# Mutations in a nanobody designed against alkylmercury lyase

The target is alkylmercury lyase from Granulosicoccus sp.

Target sequence: MLIQLLVFEGCPMAEPARENLKEALTTCGIDTFEEIDILDSKSPEELRGWGSPTILVNGQDISGHKKGGGVSCRIYNMPGGVPDVQSIVNSLRNNAQ

Starting nanobody, numbered sequentially along the chain: QVQLVETGGGLVQPGGSLKLSCAASGSTSGIIMEGWYRQAPGKQRELVATMSKDGGTYSEDSVKGRFTISRDNAKNTVYLQMNSLKPEDTAVYYCNAFDLGYDRRHYWGQGTQVTVSS

Co-folded model of the target and the binder:
């Protein structure tokens, strides 16, 4: 199972999303994920359209968001402005083999 | 280059209201995120509220329900409506814009003082 956190430096929502992802991974007994700075020149250009923060599980956004054409900073329609721990846990469990 | 100018700060009694404005000028087409931060004496600057280019908003828990960020695209101006003000809201309030230009730069205004005291 491939778990990716897409962020960029300067996005105020990146750290809350990282904290929630780490908590969800701990809850699921998962100890690794890939963090990608989508503005880094070495990063795959196709990831830039996802925006920051984005959590992908096996290449799919956990909230069902589709990749856009440009870089954006995402504010999710939920109390914390980022995916909550339970939503991430649910996605991780649905993708477990 | 982006220039940000804050207005609307001042002295207000507890329970009062203020509306801060942040007018942006210059090369603003690369801005993807705007926000308000505040810094009280002896404390670190903290996020108060932020707005993405597509209109999504977030506010910190300590101000949620009391402060509202909004934008007038025709005026290139971002607002912070502050209601039910408390002494702990006393701080210098800074406008911020994050630009995707060559340097991926945060731009800051000069700050405006908000003082809440009886």

All structures and effects on binding are computed, and none has been tested experimentally.

## T50I

Binder Thr50, in CDR2, rests against target Pro12. For T50I, the model expects binding to rise, and the variant becomes the current lead. Ile50 keeps that contact and also reaches target Met13 and Ile75, although binder Tyr58 loses its contact with Ile75. A larger side chain without a hydroxyl probably suits this nonpolar patch.

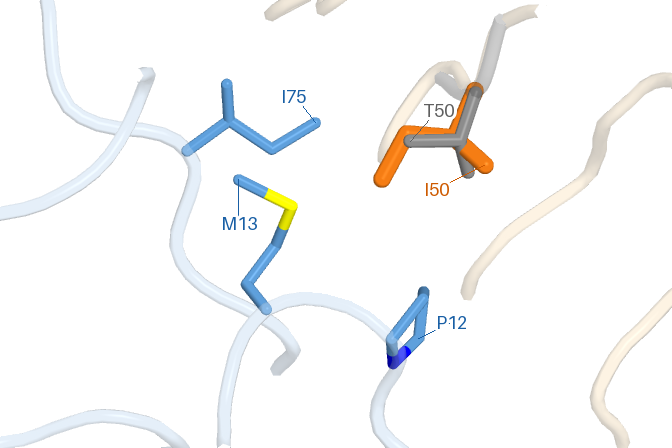
T50I beside target Pro12, Met13 and Ile75, with the old side chain gray, the new one orange and target residues blue. In every panel, a dashed line is a polar contact in that particular model; some don't hold up in repeat predictions, and the text doesn't count them.

## R104K

Binder Arg104, in CDR3, touches target Leu39 and lies near the like charge of target Arg48. R104K yields a predicted binder equivalent to the current lead, which is retained. Lys104 has no stable target contact, while binder Ser52 gains one with target Cys73. The arginine's packing may be worth little, or be offset by repulsion.

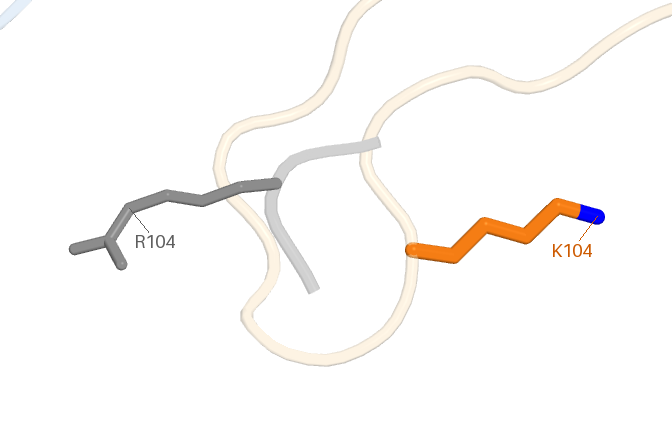
R104K, with the old binder superposed on the new pose and no target residue near enough to draw.

## S52D

Binder Ser52, in CDR2, lies against target Ile75. With S52D, the nanobody is predicted to bind more loosely, and the mutation is dropped. Asp52 touches the same residue, so contacts alone do not explain the loss. Placing a carboxylate beside a hydrophobic side chain may carry a desolvation cost.

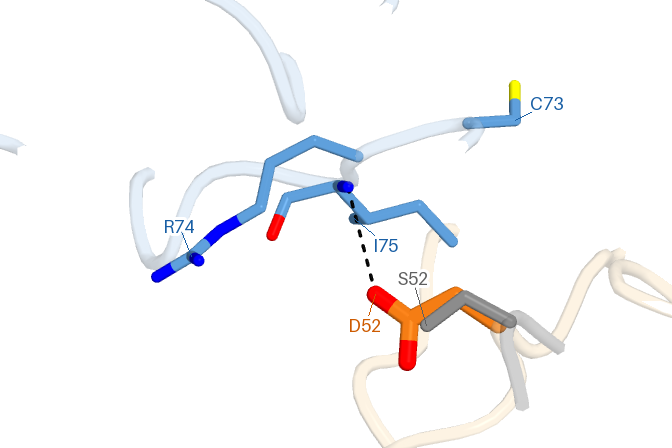
S52D with target Cys73, Arg74 and Ile75.

## M33L/R104D

Binder Met33, in CDR1, contacts target Pro12 and Cys73, and binder Arg104 meets target Leu39. The computed outcome of M33L/R104D is no real change in binding, so neither mutation is adopted here. Leu33 preserves the methionine's contacts, while Asp104 makes no lasting contact. Reversing the charge near target Arg48 brings no evident benefit in this pairing.

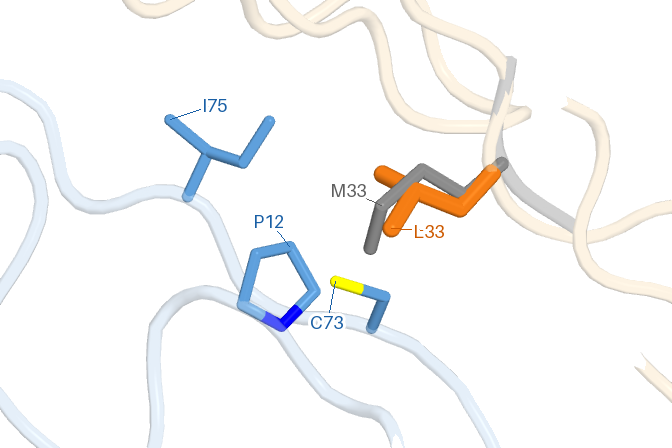
M33L with target Pro12, Cys73 and Ile75.

## F98L/L100T

In the binder's CDR3, Phe98 contacts target Phe8 and Gly10, and Leu100 contacts target Leu39 and Val71. Under F98L/L100T, interaction with the target is predicted to be favored, and both mutations join T50I in the current lead.

Leu98 meets target Phe8 and Cys73, Thr100 keeps only target Val71, and binder Met33 gains target Ile75. Smaller side chains may let the surfaces settle together more closely, but neither mutation can be credited alone.

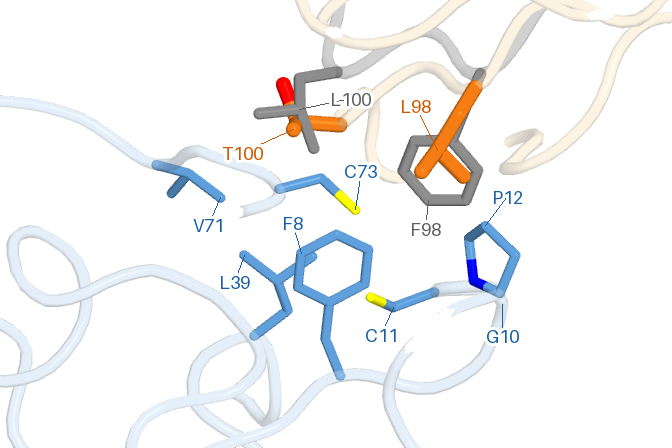
F98L/L100T with target Phe8, Gly10, Leu39, Val71 and Cys73.

## Y58E/H106D

Binder Tyr58, in CDR2, lies across target Met13, Ile75, Gly80 and Gly81. Binder His106, in CDR3, sits against target Gly10 and hydrogen-bonds to its backbone. For Y58E/H106D, the model expects binding to fall sharply, and the current lead stands.

The variant cannot be placed reliably on the target. Exchanging both rings for carboxylates plausibly sacrifices packing and the hydrogen bond, although the share of each mutation is unknown.

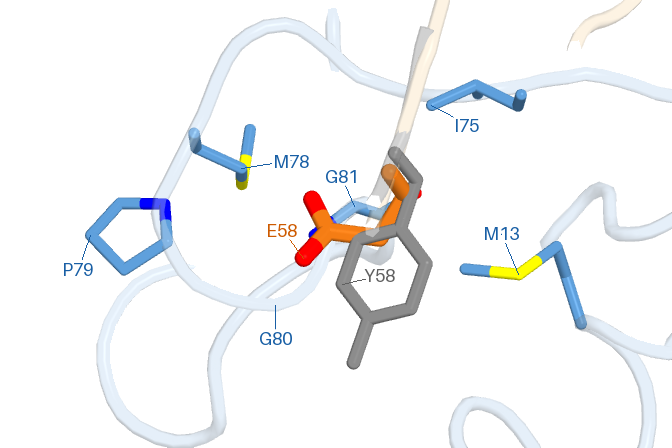
Y58E with target Met13, Ile75 and Met78 through Gly81.

## I32V/M33L/R104K

In the binder's CDR1, Ile32 touches target Phe8, Ser72 and Cys73, and Met33 touches target Pro12, Cys73 and Ile75. Binder Arg104 now has no consistent partner. I32V/M33L/R104K yields a tighter predicted binder, and all three mutations enter the current lead.

Val32 only grazes target Phe8, Val71 and Cys73, Leu33 keeps the methionine's partners, and Lys104 remains unengaged. Binder Thr100 gains target Leu39. M33L and R104K appeared earlier in neutral variants, which hints that reduced bulk at position 32 helps, but the background differs and I32V is not isolated.

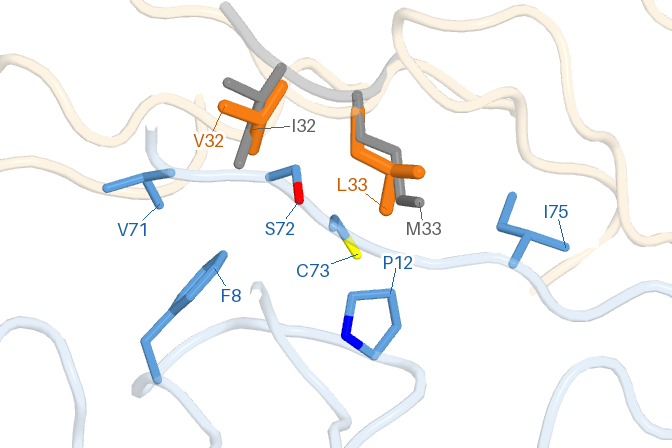
I32V/M33L with target Phe8, Pro12, Val71, Ser72, Cys73 and Ile75.

## L33W

Binder Leu33 sits among target Pro12, Cys73 and Ile75. With L33W, the nanobody is predicted to bind far more loosely, so leucine stays. No dependable bound arrangement emerges. The indole is probably too large for a site that accommodates methionine or leucine.

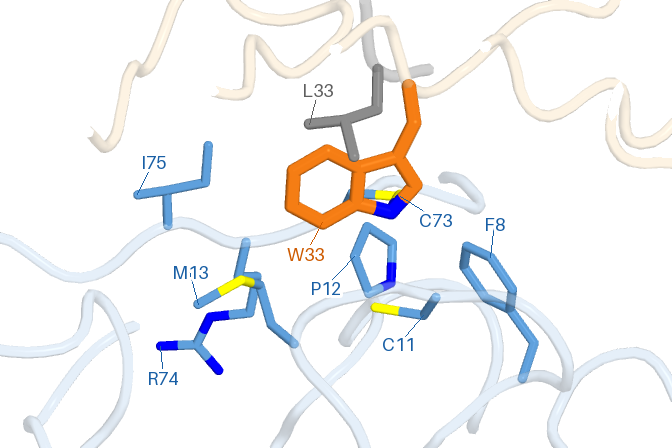
L33W with target Phe8, Cys11 through Met13, and Cys73 through Ile75.

## G56F

Binder Gly56, in CDR2, just brushes target Ile75. The modelled outcome of G56F is a loss of binding, and glycine is kept. Phe56 packs against target Ile75 and Asn77, so the loss comes despite added contact. The loop may depend on glycine's small size or backbone freedom.

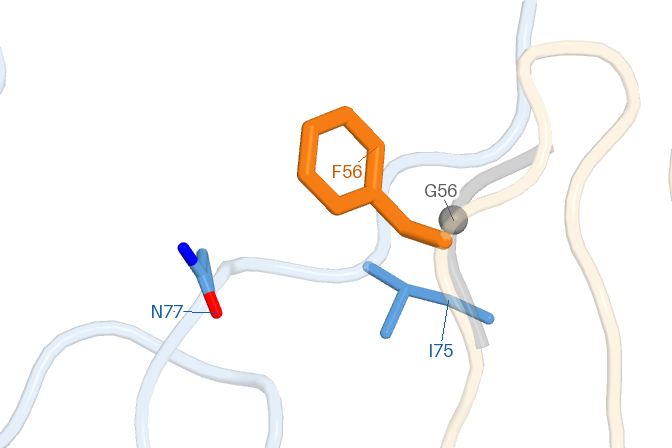
G56F with target Ile75 and Asn77.

## G56S/L98Q/H106Y

Binder Gly56 skims target Ile75, binder Leu98 contacts target Phe8 and Gly10, and binder His106 hydrogen-bonds to the backbone of that same Gly10. Under G56S/L98Q/H106Y, interaction is predicted to be strongly disfavored, and the variant is set aside.

Its position on the target is too uncertain to assign contacts. A polar amide beside target Phe8, loss of the histidine's hydrogen bond and a less flexible CDR2 could each contribute.

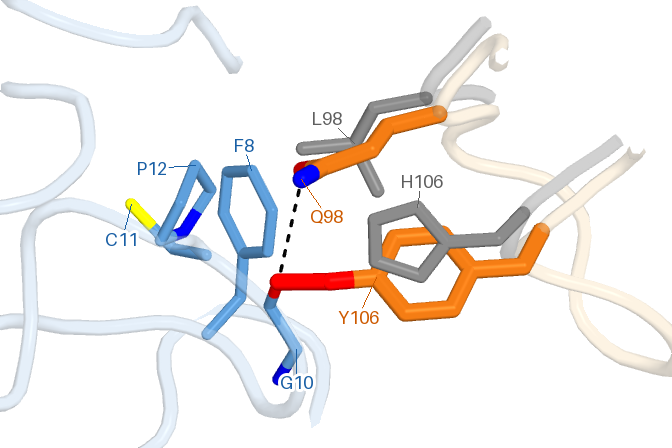
L98Q/H106Y with target Phe8, Gly10, Cys11 and Pro12.

## G56K

Lysine replaces binder Gly56, which makes only glancing contact with target Ile75. For G56K, the model expects binding to fall steeply, and the current lead is unchanged. Lys56 lies against target Ile75, while binder Leu33 loses its hold on that residue. As with phenylalanine, a side chain here may disturb the fit, and charge beside a nonpolar surface could add to the cost.

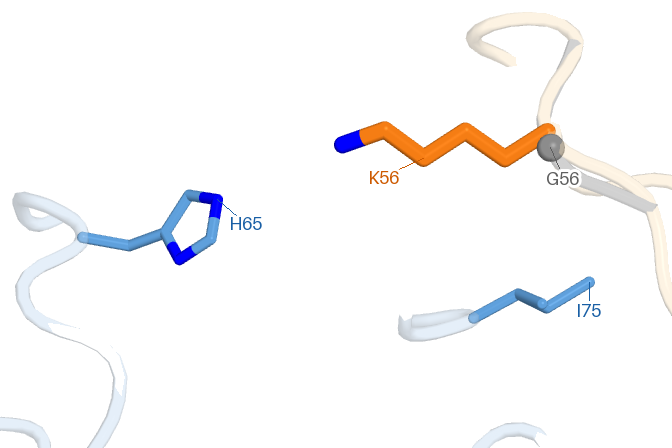
G56K with target His65 and Ile75.

## L98H/T100I/R105N

In the binder's CDR3, Leu98 contacts target Phe8 and Gly10, Thr100 contacts target Phe8, Leu39 and Val71, and Arg105 lightly touches target Glu9 and Leu39. L98H/T100I/R105N yields a much looser predicted binder and is not carried forward.

His98 and Ile100 keep the same partners, but Asn105 has no stable one. Binder Lys104 gains target Leu39, and binder Leu33 loses target Ile75. These modest shifts do not readily explain so large a drop. Greater polarity at position 98 or removal of a positive charge near target Glu9 may be involved.

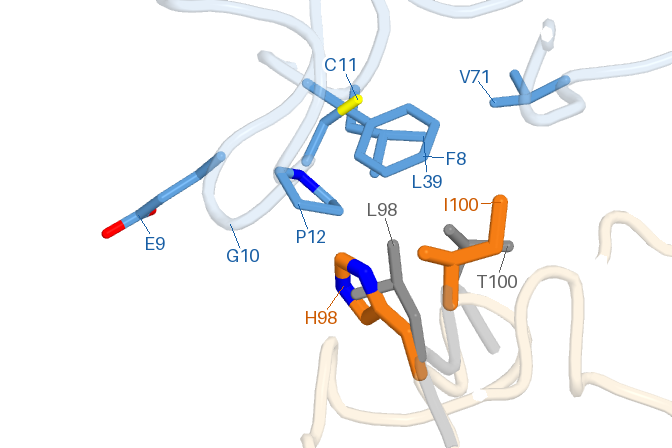
L98H/T100I with target Phe8 through Pro12, Leu39 and Val71.

## L98P

Binder Leu98 rests on target Phe8 and Gly10. With L98P, the nanobody is expected to bind much more weakly, and leucine is retained. The model finds no reliable complex. Proline restricts the backbone, removes its amide hydrogen and lacks leucine's reach, so it probably distorts the base of CDR3.

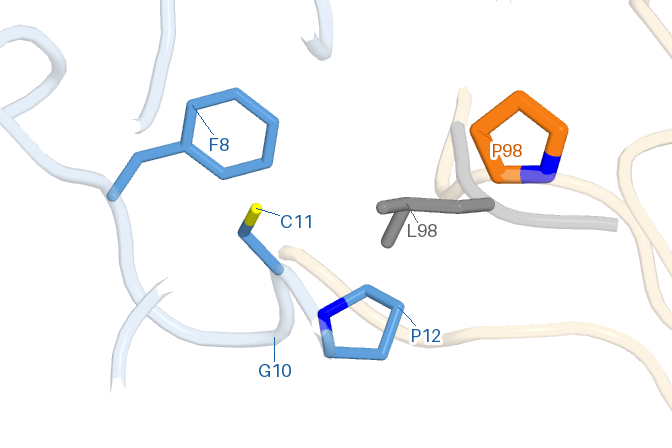
L98P superposed on the earlier design's pose, with target Phe8, Gly10, Cys11 and Pro12.

## T100Y

Binder Thr100 fits against target Phe8, Leu39 and Val71. The predicted outcome of T100Y is a loss of binding, so threonine stays. Of those partners, Tyr100 keeps only Val71, suggesting that the ring is too bulky to occupy the same space.

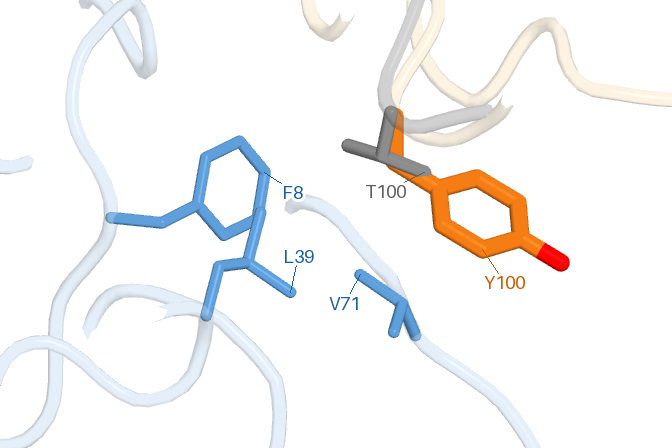
T100Y with target Phe8, Leu39 and Val71.

## V32I/R105S

Binder Val32 has marginal contact with target Phe8, Val71 and Cys73, as does binder Arg105 with target Glu9 and Leu39. Under V32I/R105S, interaction is expected to be disfavored, and the current lead is kept.

The restored Ile32 presses on target Phe8 and Ser72, while Ser105 has no persistent contact. Binder Leu33 loses target Ile75, and binder Leu98 loses target Gly10. Extra bulk at position 32 may hold these leucines away from the target, although R105S could also be responsible.

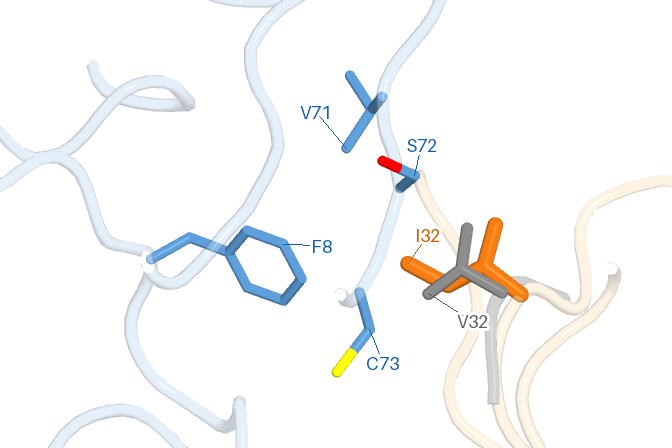
V32I with target Phe8, Val71, Ser72 and Cys73.

## L33V/G56T/Y58Q

On the binder, Leu33 contacts target Pro12, Cys73 and Ile75, Gly56 grazes target Ile75, and Tyr58 covers target Met13 and Gly80. For L33V/G56T/Y58Q, the model expects binding to fall greatly, and the variant is discarded.

No trustworthy binding geometry results. A shorter side chain at position 33, a branched one at 56 and loss of the ring at 58 may all undermine the packing, but their effects cannot be separated.

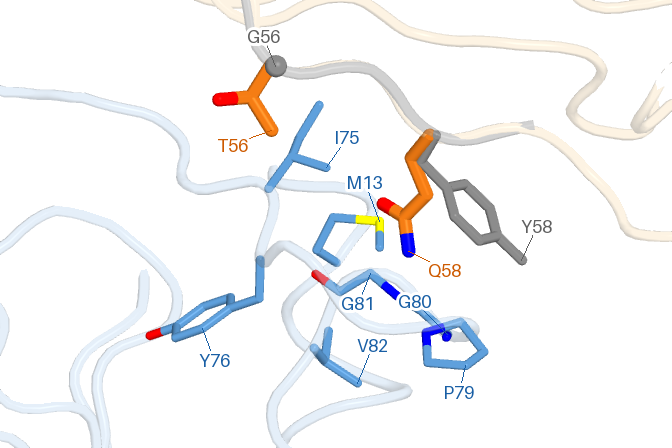
G56T/Y58Q superposed on the earlier design's pose, with target Met13, Ile75, Tyr76 and Pro79 through Val82.

## I32V/M33L/T50I/F98L/L100T/R104K

The best design overall carries these six mutations. It is predicted to bind far better than the starting nanobody, and its interface is modelled with moderate confidence.

Final sequence: QVQLVETGGGLVQPGGSLKLSCAASGSTSGIVLEGWYRQAPGKQRELVAIMSKDGGTYSEDSVKGRFTISRDNAKNTVYLQMNSLKPEDTAVYYCNALDTGYDKRHYWGQGTQVTVSS

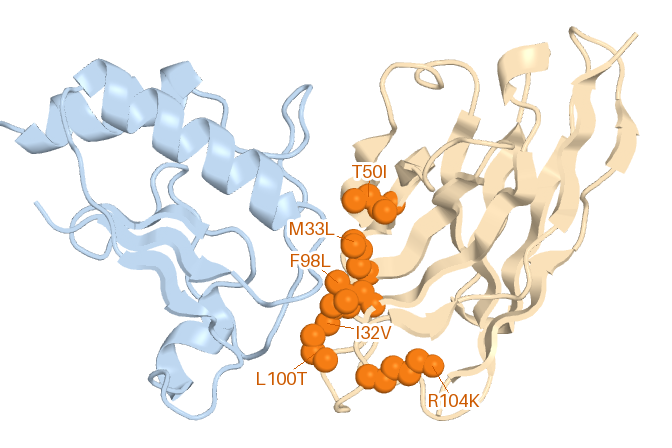
The whole final complex, with the target pale blue, the binder pale orange and side chains that differ from the start as orange spheres.

The predictions favor medium-sized aliphatic side chains against this largely nonpolar site, which is formed mostly by loops. Binder Leu33 and Ile50 together cover target Pro12, Met13, Cys73 and Ile75, with the small, neutral binder Ser52 alongside. Only T50I shows a gain in isolation. Around target Phe8, Leu39 and Val71, the favored binder combination is compact: Val32, Leu98 and Thr100.

The modelled interface also retains the ring of binder Tyr58 on target Met13 and Gly80, and hydrogen bonds from binder His106 and framework Lys64 to the backbones of target Gly10 and Pro79, respectively. Tyr58 and His106 are changed only in combinations and Lys64 never, so their individual weights are uncertain. Binder position 104 appears tolerant.

The predictions favor keeping glycine at binder position 56 and avoiding large aromatics at 33 and 100, aspartate at 52, and proline or possibly polar residues at 98. Close fit appears to matter more to this target than added bulk or charge.